Replacements in a nanobody against the Eremothecium gossypii 13 kDa ribonucleoprotein-associated protein

Target sequence: MSSTPNPKAFPLADAALTQQILDVVQQASNMRQLKKGANEATKTLNRGISEFIIMAADCEPIEILLHLPLLCEDKNVPYVFVPSRVALGRACGVSRPVIAASITTNDASAIKSQIYAVKDKIETLLI

Starting nanobody, numbered sequentially along the chain: QVQLVESGGGLVRPGGSLRLSCAASGSSVKIFALGWYRQAPGKQRELVARILGERRRNYADSVKGRFTISRDNAKNAVYLQMNSLKPEDTAVYYCNAESGDYGYEEYWGQGTQVTVSS

Here is the predicted structure of the unmutated complex.
């Protein structure tokens, strides 16, 4: 059990925003607009198809994720940490923990407005 | 590799001010984040302030409103302005740099002592 999140797991979503993020992640998974895993998230950033990146603050060791915030800054992609990799895994539709996920771009998506609402909230945390 | 050299530490009375400086030299890797951590004897190293990119600043609660982090990208330097110093701020202060050019890499300075005492 981790007692305190690593300070580099910044920004960390509060409980209300975490639930909103996880809801959008679940919907994106159902719409096939989700890539799971740190390597897949990296690929979406390099290809320019990521709307935002979600990471788990309880990842051990956290260093396996820390290139993602830096890459997101380089690519101007919003990013956020949620507290639990188990909860992120459930939202992704798998029975295993997920330490990182990417919501991918689709201009015709039925959930586009929900994705953008979450992006706006994340961007206020990055100011 | 990247080398970090801190300066500006010293002895100061409570209520006083110090400005820490850290210059990065060596490799031409892009430095995305710069920060200051501190470690008092017998305690774990803790974040004081971190600047990611040019504007995203994260401060420990204990220093908000008293400490200000800034960076000068032309000099590859980071600064920590410490005002209203308290005895609890006594620690070795370490400069930290983060790079992502070849995967995540982290660099640490050797530290500079700050002592706040009558």
């Amino acid at each position: 059990m981790s007692s305190t999140p690593n300070p580099k797991a910044f920004p960390l979503a509060d409980a209300a925003l975490t639930q909103q993020i996880l809801d959008v992640v679940q919907q994106a998974s159902n719409m096939r607009q989700l890539k799971k895993g740190a390597n897949e998230a990296t690929k979406t950033l390099n290809r320019g198809i990521s709307e935002f990146i979600i990471m788990a603050a309880d990842c051990e060791p956290i260093e396996i994720l820390l290139h993602l915030p830096l890459l997101c800054e380089d690519k101007n992609v919003p990013y956020v940490f949620v507290p639990s990799r188990v909860a992120l895994g459930r939202a992704c539709g798998v029975s295993r923990p997920v330490i990182a996920a990417s919501i991918t771009t689709n201009d015709a998506s039925a959930i586009k407005s929900q994705i953008y609402a979450v992006k706006d909230k994340i961007e206020t945390l990055l100011i | 590799q990247v080398q970090l050299v801190e300066s500006g530490g010293g002895l100061v009375r409570p209520g006083g001010s110090l400005r820490l400086s850290c210059a990065a030299s060596g490799s031409s890797v892009k430095i995305f984040a710069l920060g200051w951590y501190r470690q008092a004897p017998g305690k774990q190293r803790e974040l004081v302030a971190r600047i990611l990119g040019e504007r995203r600043r994260n401060y420990a609660d204990s220093v908000k409103g008293r400490f200000t982090i800034s960076r000068d990208n032309a000099k590859n330097a980071v600064y920590l302005q410490m005002n209203s110093l308290k005895p609890e701020d006594t620690a070795v202060y370490y400069c930290n740099a983060e790079s992502g050019d070849y995967g995540y890499e982290e660099y640490w300075g050797q530290g500079t002592q700050v002592t706040v005492s009558s």

All structures and outcomes here were computed, and none rests on a binding measurement.

1. Compared with the starting design, the binder carrying S99G+Y104T showed a large predicted loss of affinity. In CDR3, Tyr104 had hydrogen-bonded to target Lys8 and lain against Leu66 and Leu70 on a target helix, while Ser99 only grazed Leu70. The variant could not be placed reliably. Threonine was probably too short to cover those leucines, though glycine may also have loosened the loop.

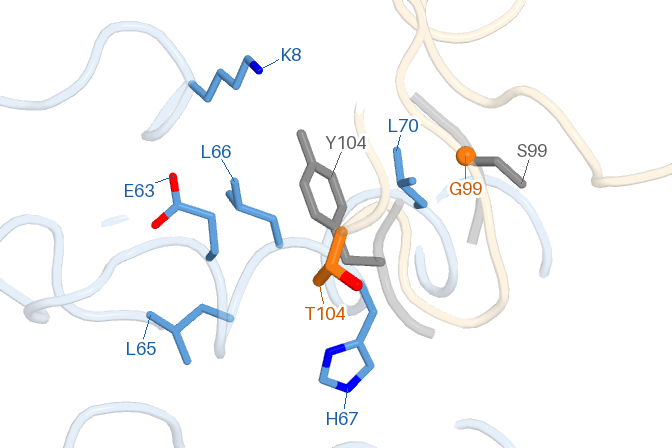
S99G+Y104T laid onto the earlier pose near target Lys8, Leu66 and Leu70, with old side chains gray, new ones orange and target residues blue. Each close-up shows one of several predicted models, with close polar atoms joined by dashes; only those that persist from model to model count as bonds in the text.

2. The R50N+N96D variant was predicted to bind far less avidly than the starting design. Arg50 in CDR2 had rested against target Lys8, which Asn96 in CDR3 just reached. No dependable pose emerged, so adding an acid near that lysine was not enough, at least with the long arginine gone.

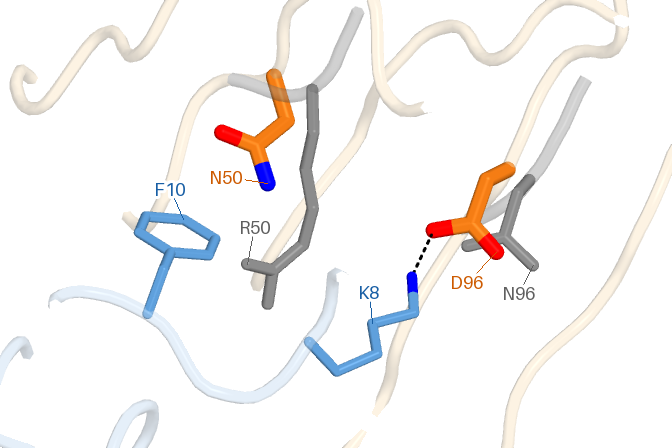
R50N+N96D with target Lys8 and Phe10.

3. On this prediction, Y104D+E106M would make binding much weaker. It removed both the binder's Tyr104 ring and its Glu106 salt bridge to target Lys8, and the binding mode became uncertain. Aspartate would be a poor partner for the target's leucines, and methionine cannot pair with a charge, so either could have been responsible.

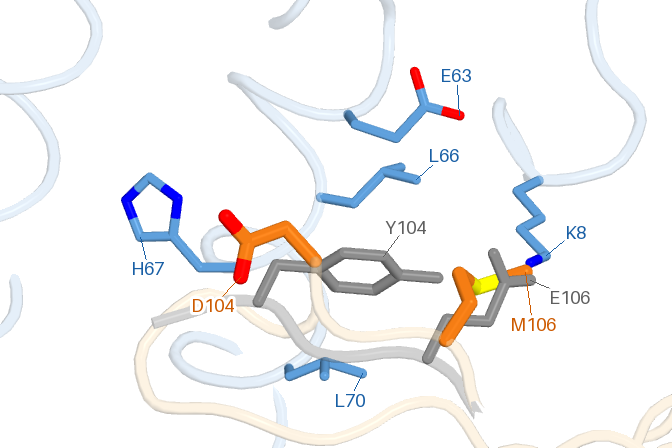
Y104D+E106M laid onto the earlier pose, with target Lys8, Leu66 and Leu70.

4. Following N58Q, predicted binding was enhanced. Asn58 in CDR2 had leaned on target Phe10. Glutamine kept that contact and added a hydrogen bond to the backbone of target Pro7, presumably because one extra methylene brought its amide within reach. This variant became the current lead.

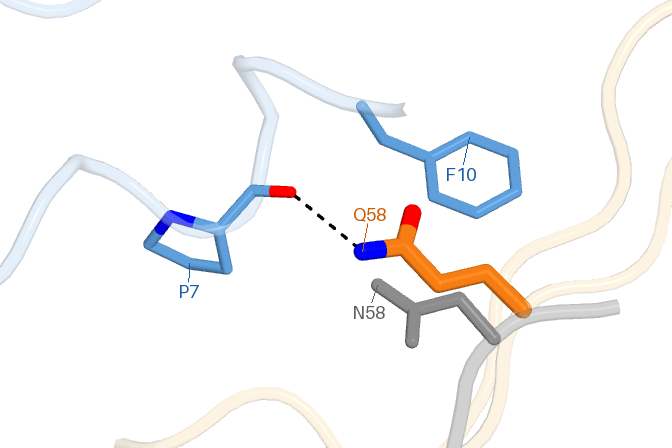
N58Q with target Pro7 and Phe10.

5. The computed result for R50P+L52E was much weaker binding than the current lead, with no trustworthy pose. In CDR2, Arg50 had contacted target Lys8, and Leu52 had lain against target Glu73. Proline may have distorted the binder's strand, and glutamate would have put one negative charge beside another.

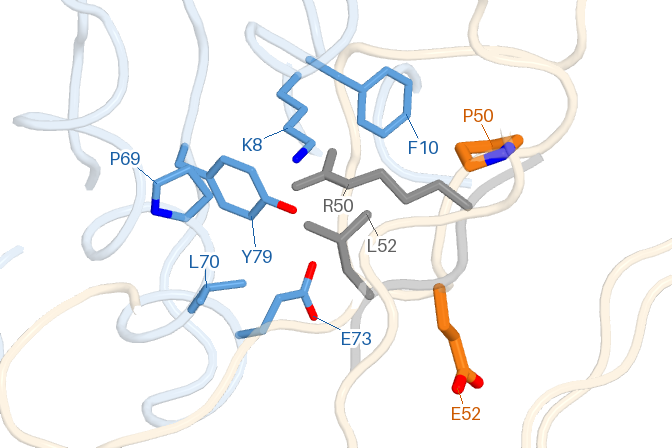
R50P+L52E laid onto the earlier pose, with target Lys8, Phe10 and Glu73.

6. When introduced into the current lead, F32L+L52S greatly impaired predicted binding. Phe32 in CDR1 had spanned target Leu70 and Asp74, but leucine reached only Leu70. Ser52 traded packing against target Glu73 for a hydrogen bond, and binder Glu98 gained a salt bridge to target Lys8. The new polar contacts apparently did not repay the lost nonpolar surface.

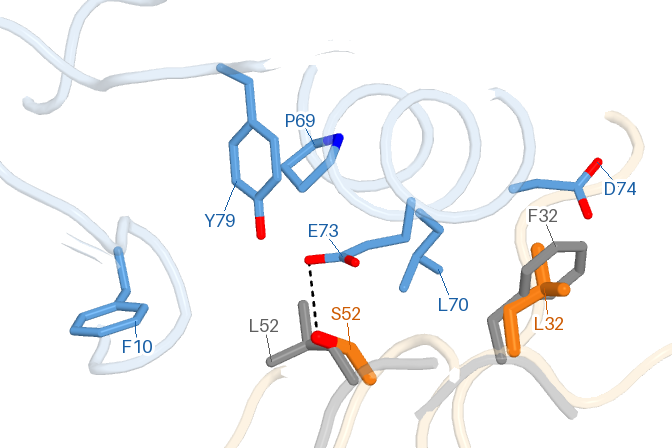
F32L+L52S with target Leu70, Glu73 and Asp74.

7. Relative to the current lead, the binder carrying E98S showed a predicted loss of affinity. Glu98 in CDR3 had lain along target Lys8, whereas serine merely brushed target Leu70. The binder's Arg50 contact and Tyr104 hydrogen bond with Lys8 also disappeared, suggesting that the glutamate helped position the lysine for its other partners.

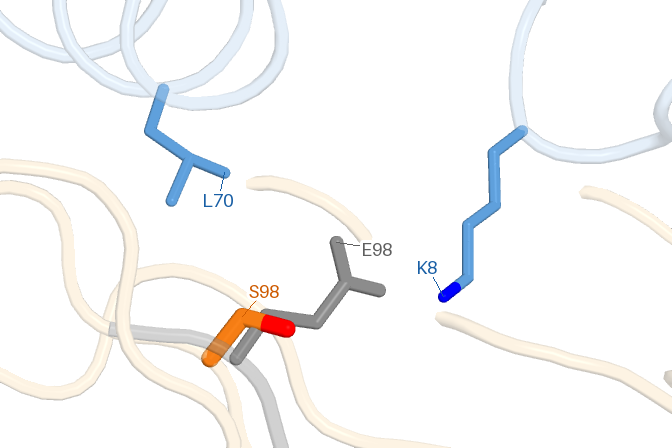
E98S with target Lys8 and Leu70.

8. The L52D+R56I variant was predicted to bind less avidly than the current lead. Arg56 in CDR2 had formed a salt bridge with target Glu73, packed against it and Leu126, and hydrogen-bonded to the Leu126 backbone. The binder adopted a different pose in which neither new residue held a lasting contact. Swapping a positive charge for a negative one in this loop probably made it a poor match for Glu73.

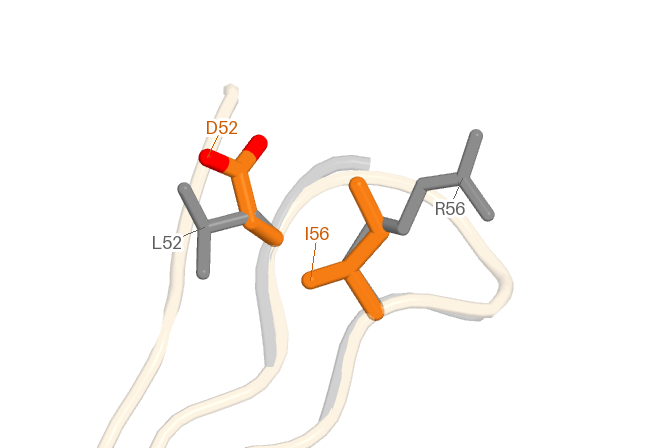
L52D+R56I with the old binder laid onto the new pose, and no target residue near enough to draw.

9. By prediction, S99T+Y104L would make binding much weaker. In the current lead, Tyr104 covered target Glu63, Leu66, His67 and Leu70 and hydrogen-bonded to Lys8. Leucine retained only Glu63, and Thr99 made no stable contact. The pose shifted, bringing binder Leu52 onto target Pro69 and Leu70 and binder Tyr102 onto His67, while Phe32 left target Asp74. Hydrophobicity alone seemed insufficient at 104, although the threonine may have contributed.

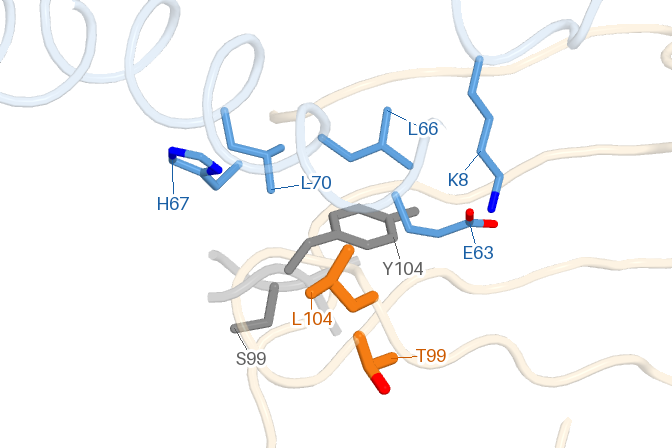
S99T+Y104L with target Glu63, Leu66, His67 and Leu70.

10. Following Q58R+S99A, modelled binding was sharply reduced and the pose was unresolved. The binder gave up the glutamine that touched target Pro7 and Phe10, along with the Ser99 hydroxyl. Arginine may have been too bulky, or too positive so near target Lys8, but its effect could not be separated from the alanine's.

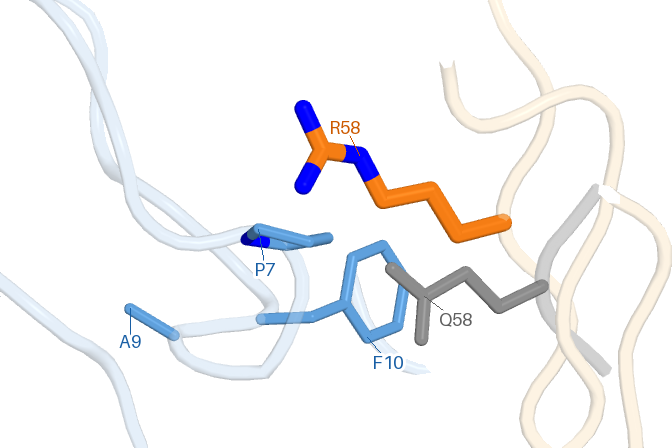
Q58R with target Pro7, Ala9 and Phe10.

11. For F32L+Y104P, the computed outcome was weaker binding. Binder Leu32 again touched target Leu70 but missed Asp74, and Pro104 kept none of the tyrosine's contacts. Both replacements probably left parts of the target helix uncovered. The contacts did not explain why this loss was smaller than in trial 9.

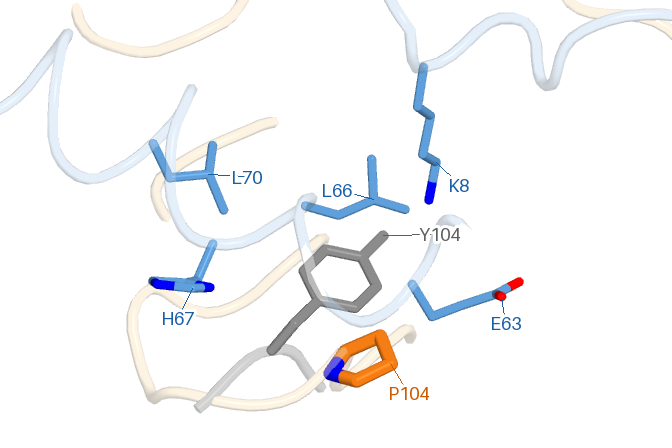
Y104P with target Lys8, Glu63, Leu66, His67 and Leu70.

12. Introduced together, R57T+G100A improved predicted binding. Position 57 in CDR2 only skimmed target Phe10, before and after. In CDR3, Gly100 had scarcely reached target Leu70, but alanine nestled against His67, Leu70 and Leu71, and binder Phe32 also gained Leu71. A methyl group filling a small nonpolar gap was a plausible explanation, though neither replacement was tested alone. Both entered the current lead.

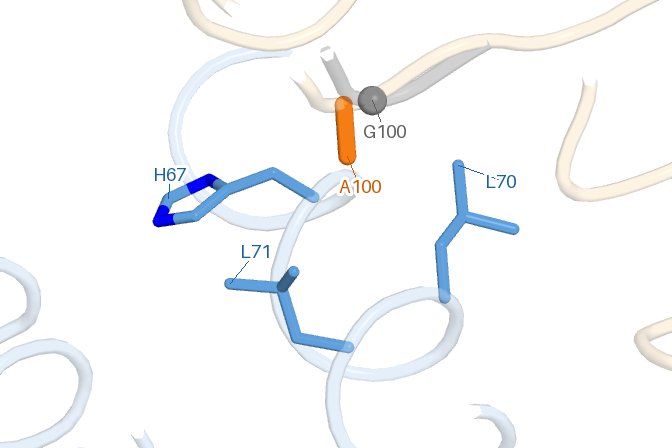
G100A with target His67, Leu70 and Leu71.

13. Against the current lead, the binder carrying A33W+R56L+S99N+A100E showed a large predicted loss of affinity and no credible pose. Binder Ala33 and Ser99 had both been at the edge of target Leu70, where larger residues might crowd. Leu56 could not form a salt bridge with target Glu73, and Glu100 would bring charge against the target's leucines. Any of these could have mattered.

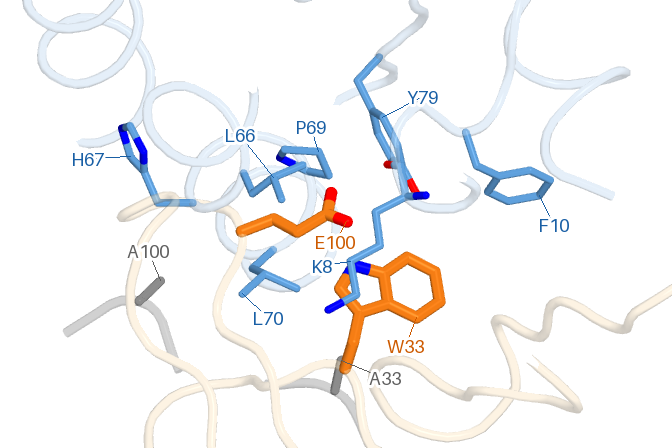
A33W+A100E laid onto the earlier pose, with target Leu66, His67 and Leu70.

14. The R50N+R56K+S99N+Y104I variant was expected to bind far less avidly than the current lead, and its placement was unreliable. Lys56 preserved the charge facing target Glu73 but lacked arginine's broad hydrogen-bonding head. The binder also lost the long Arg50 beside target Lys8 and the ring at 104, and grew at 99, so no single cause could be assigned.

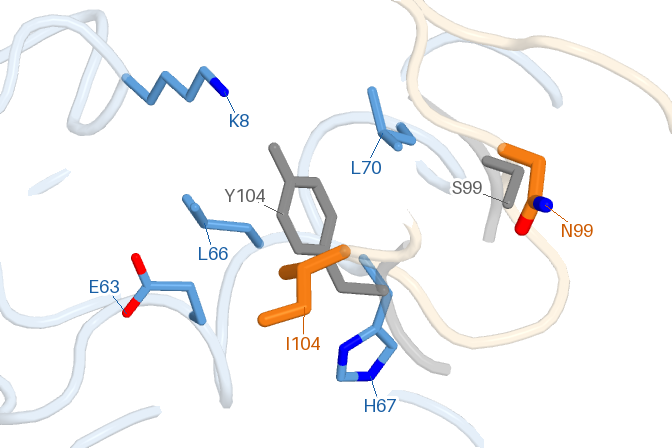
S99N+Y104I laid onto the earlier pose, with target Lys8, Leu66, His67 and Leu70.

15. On this prediction, F32M+L52I+E54K+Y104F would make binding stronger. Flexible Met32 kept the contacts with target Leu70, Leu71 and Asp74, and Ile52 added target Phe10 to Glu73. Position 54 in CDR2 had no persistent contact either way. Phe104 lost the hydrogen bond to target Lys8 but covered the same four helix residues, suggesting that the ring mattered more than the hydroxyl. Lys8 gained a hydrogen bond from binder Asn96 and a salt bridge from Glu98, despite the positive Arg50 close by. All four replacements joined the current lead, sharing the credit.

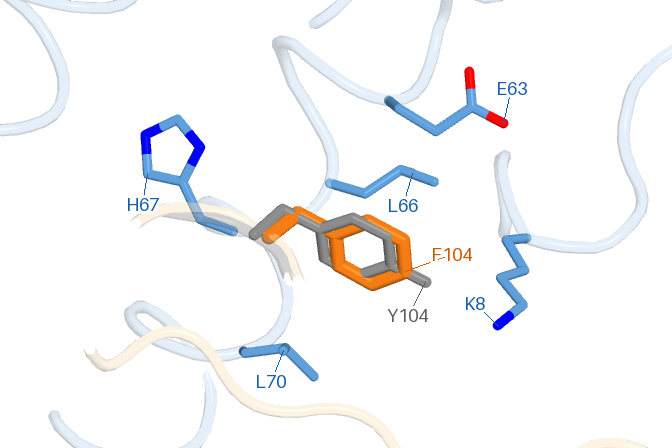
Y104F with target Lys8, Glu63, Leu66, His67 and Leu70.

16. After K30R+I52T+G53R+A100S, predicted binding was greatly reduced. Arg30 in CDR1 preserved the salt bridge to target Asp74, but Thr52 lost target Phe10, and Arg53 lacked even glycine's faint contact with target Glu73. Ser100 and Met32 both lost target Leu71, while Arg50 came off Lys8 and Glu98 off Leu70. Polar residues at binder positions 52 and 100 may have loosened the packing.

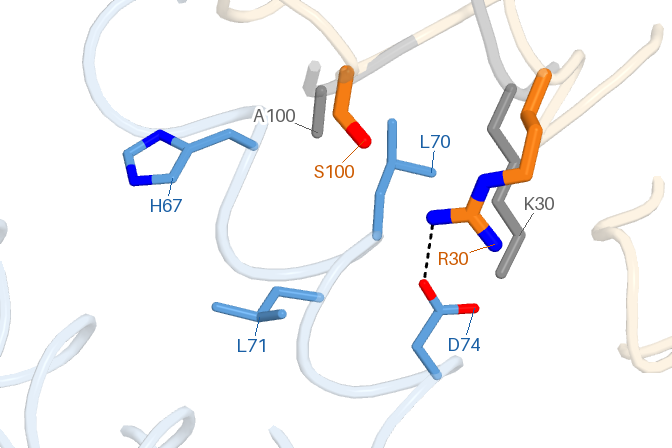
K30R+A100S with target His67, Leu70, Leu71 and Asp74.

17. The computed effect of E98N was much weaker binding, with no reliable pose. In the current lead, Glu98 formed a salt bridge with target Lys8 and packed against both Lys8 and Leu70. Like serine earlier, asparagine was shorter and neutral, which implied that this position needed glutamate's reach, its charge or both.

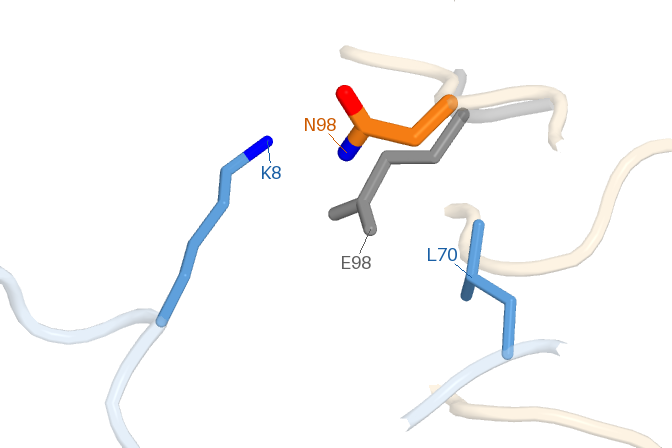
E98N laid onto the earlier pose, with target Lys8 and Leu70.

18. When placed in the current lead, A33F+G53Y+N96S+F104Y severely impaired predicted binding and left the pose undetermined. Tyr104 had been tolerated in earlier leads, so the other replacements were likelier causes. Rings at binder positions 33 and 53 may have crowded target Leu70 and Glu73, and Ser96 may have been too short to hydrogen-bond to target Lys8.

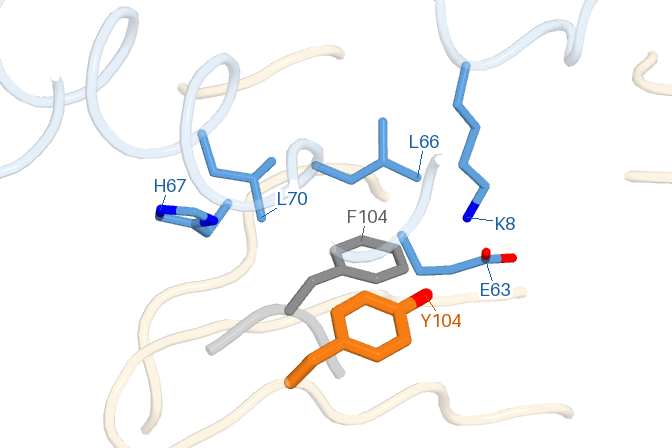
F104Y laid onto the earlier pose, with target Lys8, Glu63, Leu66, His67 and Leu70.

The best design was the one from trial 15, carrying F32M+L52I+E54K+R57T+N58Q+G100A+Y104F. It was predicted to bind far better than the starting nanobody, with a confidently modelled interface.

Final sequence: QVQLVESGGGLVRPGGSLRLSCAASGSSVKIMALGWYRQAPGKQRELVARIIGKRRTQYADSVKGRFTISRDNAKNAVYLQMNSLKPEDTAVYYCNAESADYGFEEYWGQGTQVTVSS

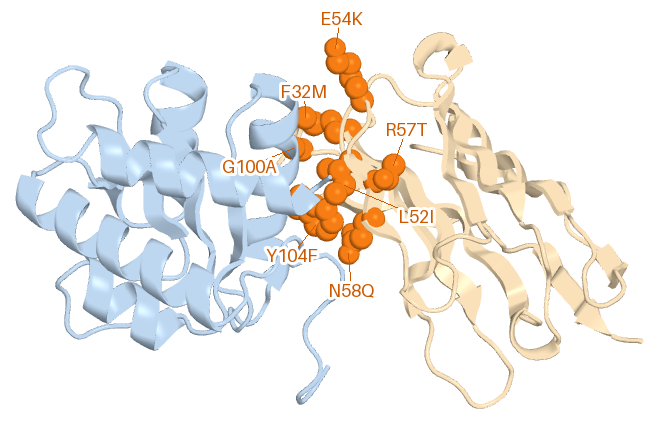
The final complex, with the target pale blue, the binder pale orange and side chains that differ from the start as orange spheres.

The predictions favored nonpolar cover for the target helix from Glu63 to Leu71. That meant an aromatic ring at binder position 104, a small alanine at 100, and methionine or phenylalanine at 32. Around target Lys8, they favored the binder's Glu98, Glu106 and Asn96, with Arg50 retained despite its charge. Binder Leu47 and Gln58 met target Pro7, and isoleucine at 52 spanned target Phe10 and Glu73. Positive residues at binder positions 30 and 56 paired with target Asp74 and Glu73, respectively.

The clearest thing to avoid was a shorter, neutral residue at binder position 98. Variants also fared poorly with nonaromatic residues at 104, polar ones at 52 or 100, leucine at 32, bulk at 33 or 53, or any replacement tried for Arg50, Arg56 or Ser99. Those always came in combinations, so the evidence against each was weaker than for replacing Glu98.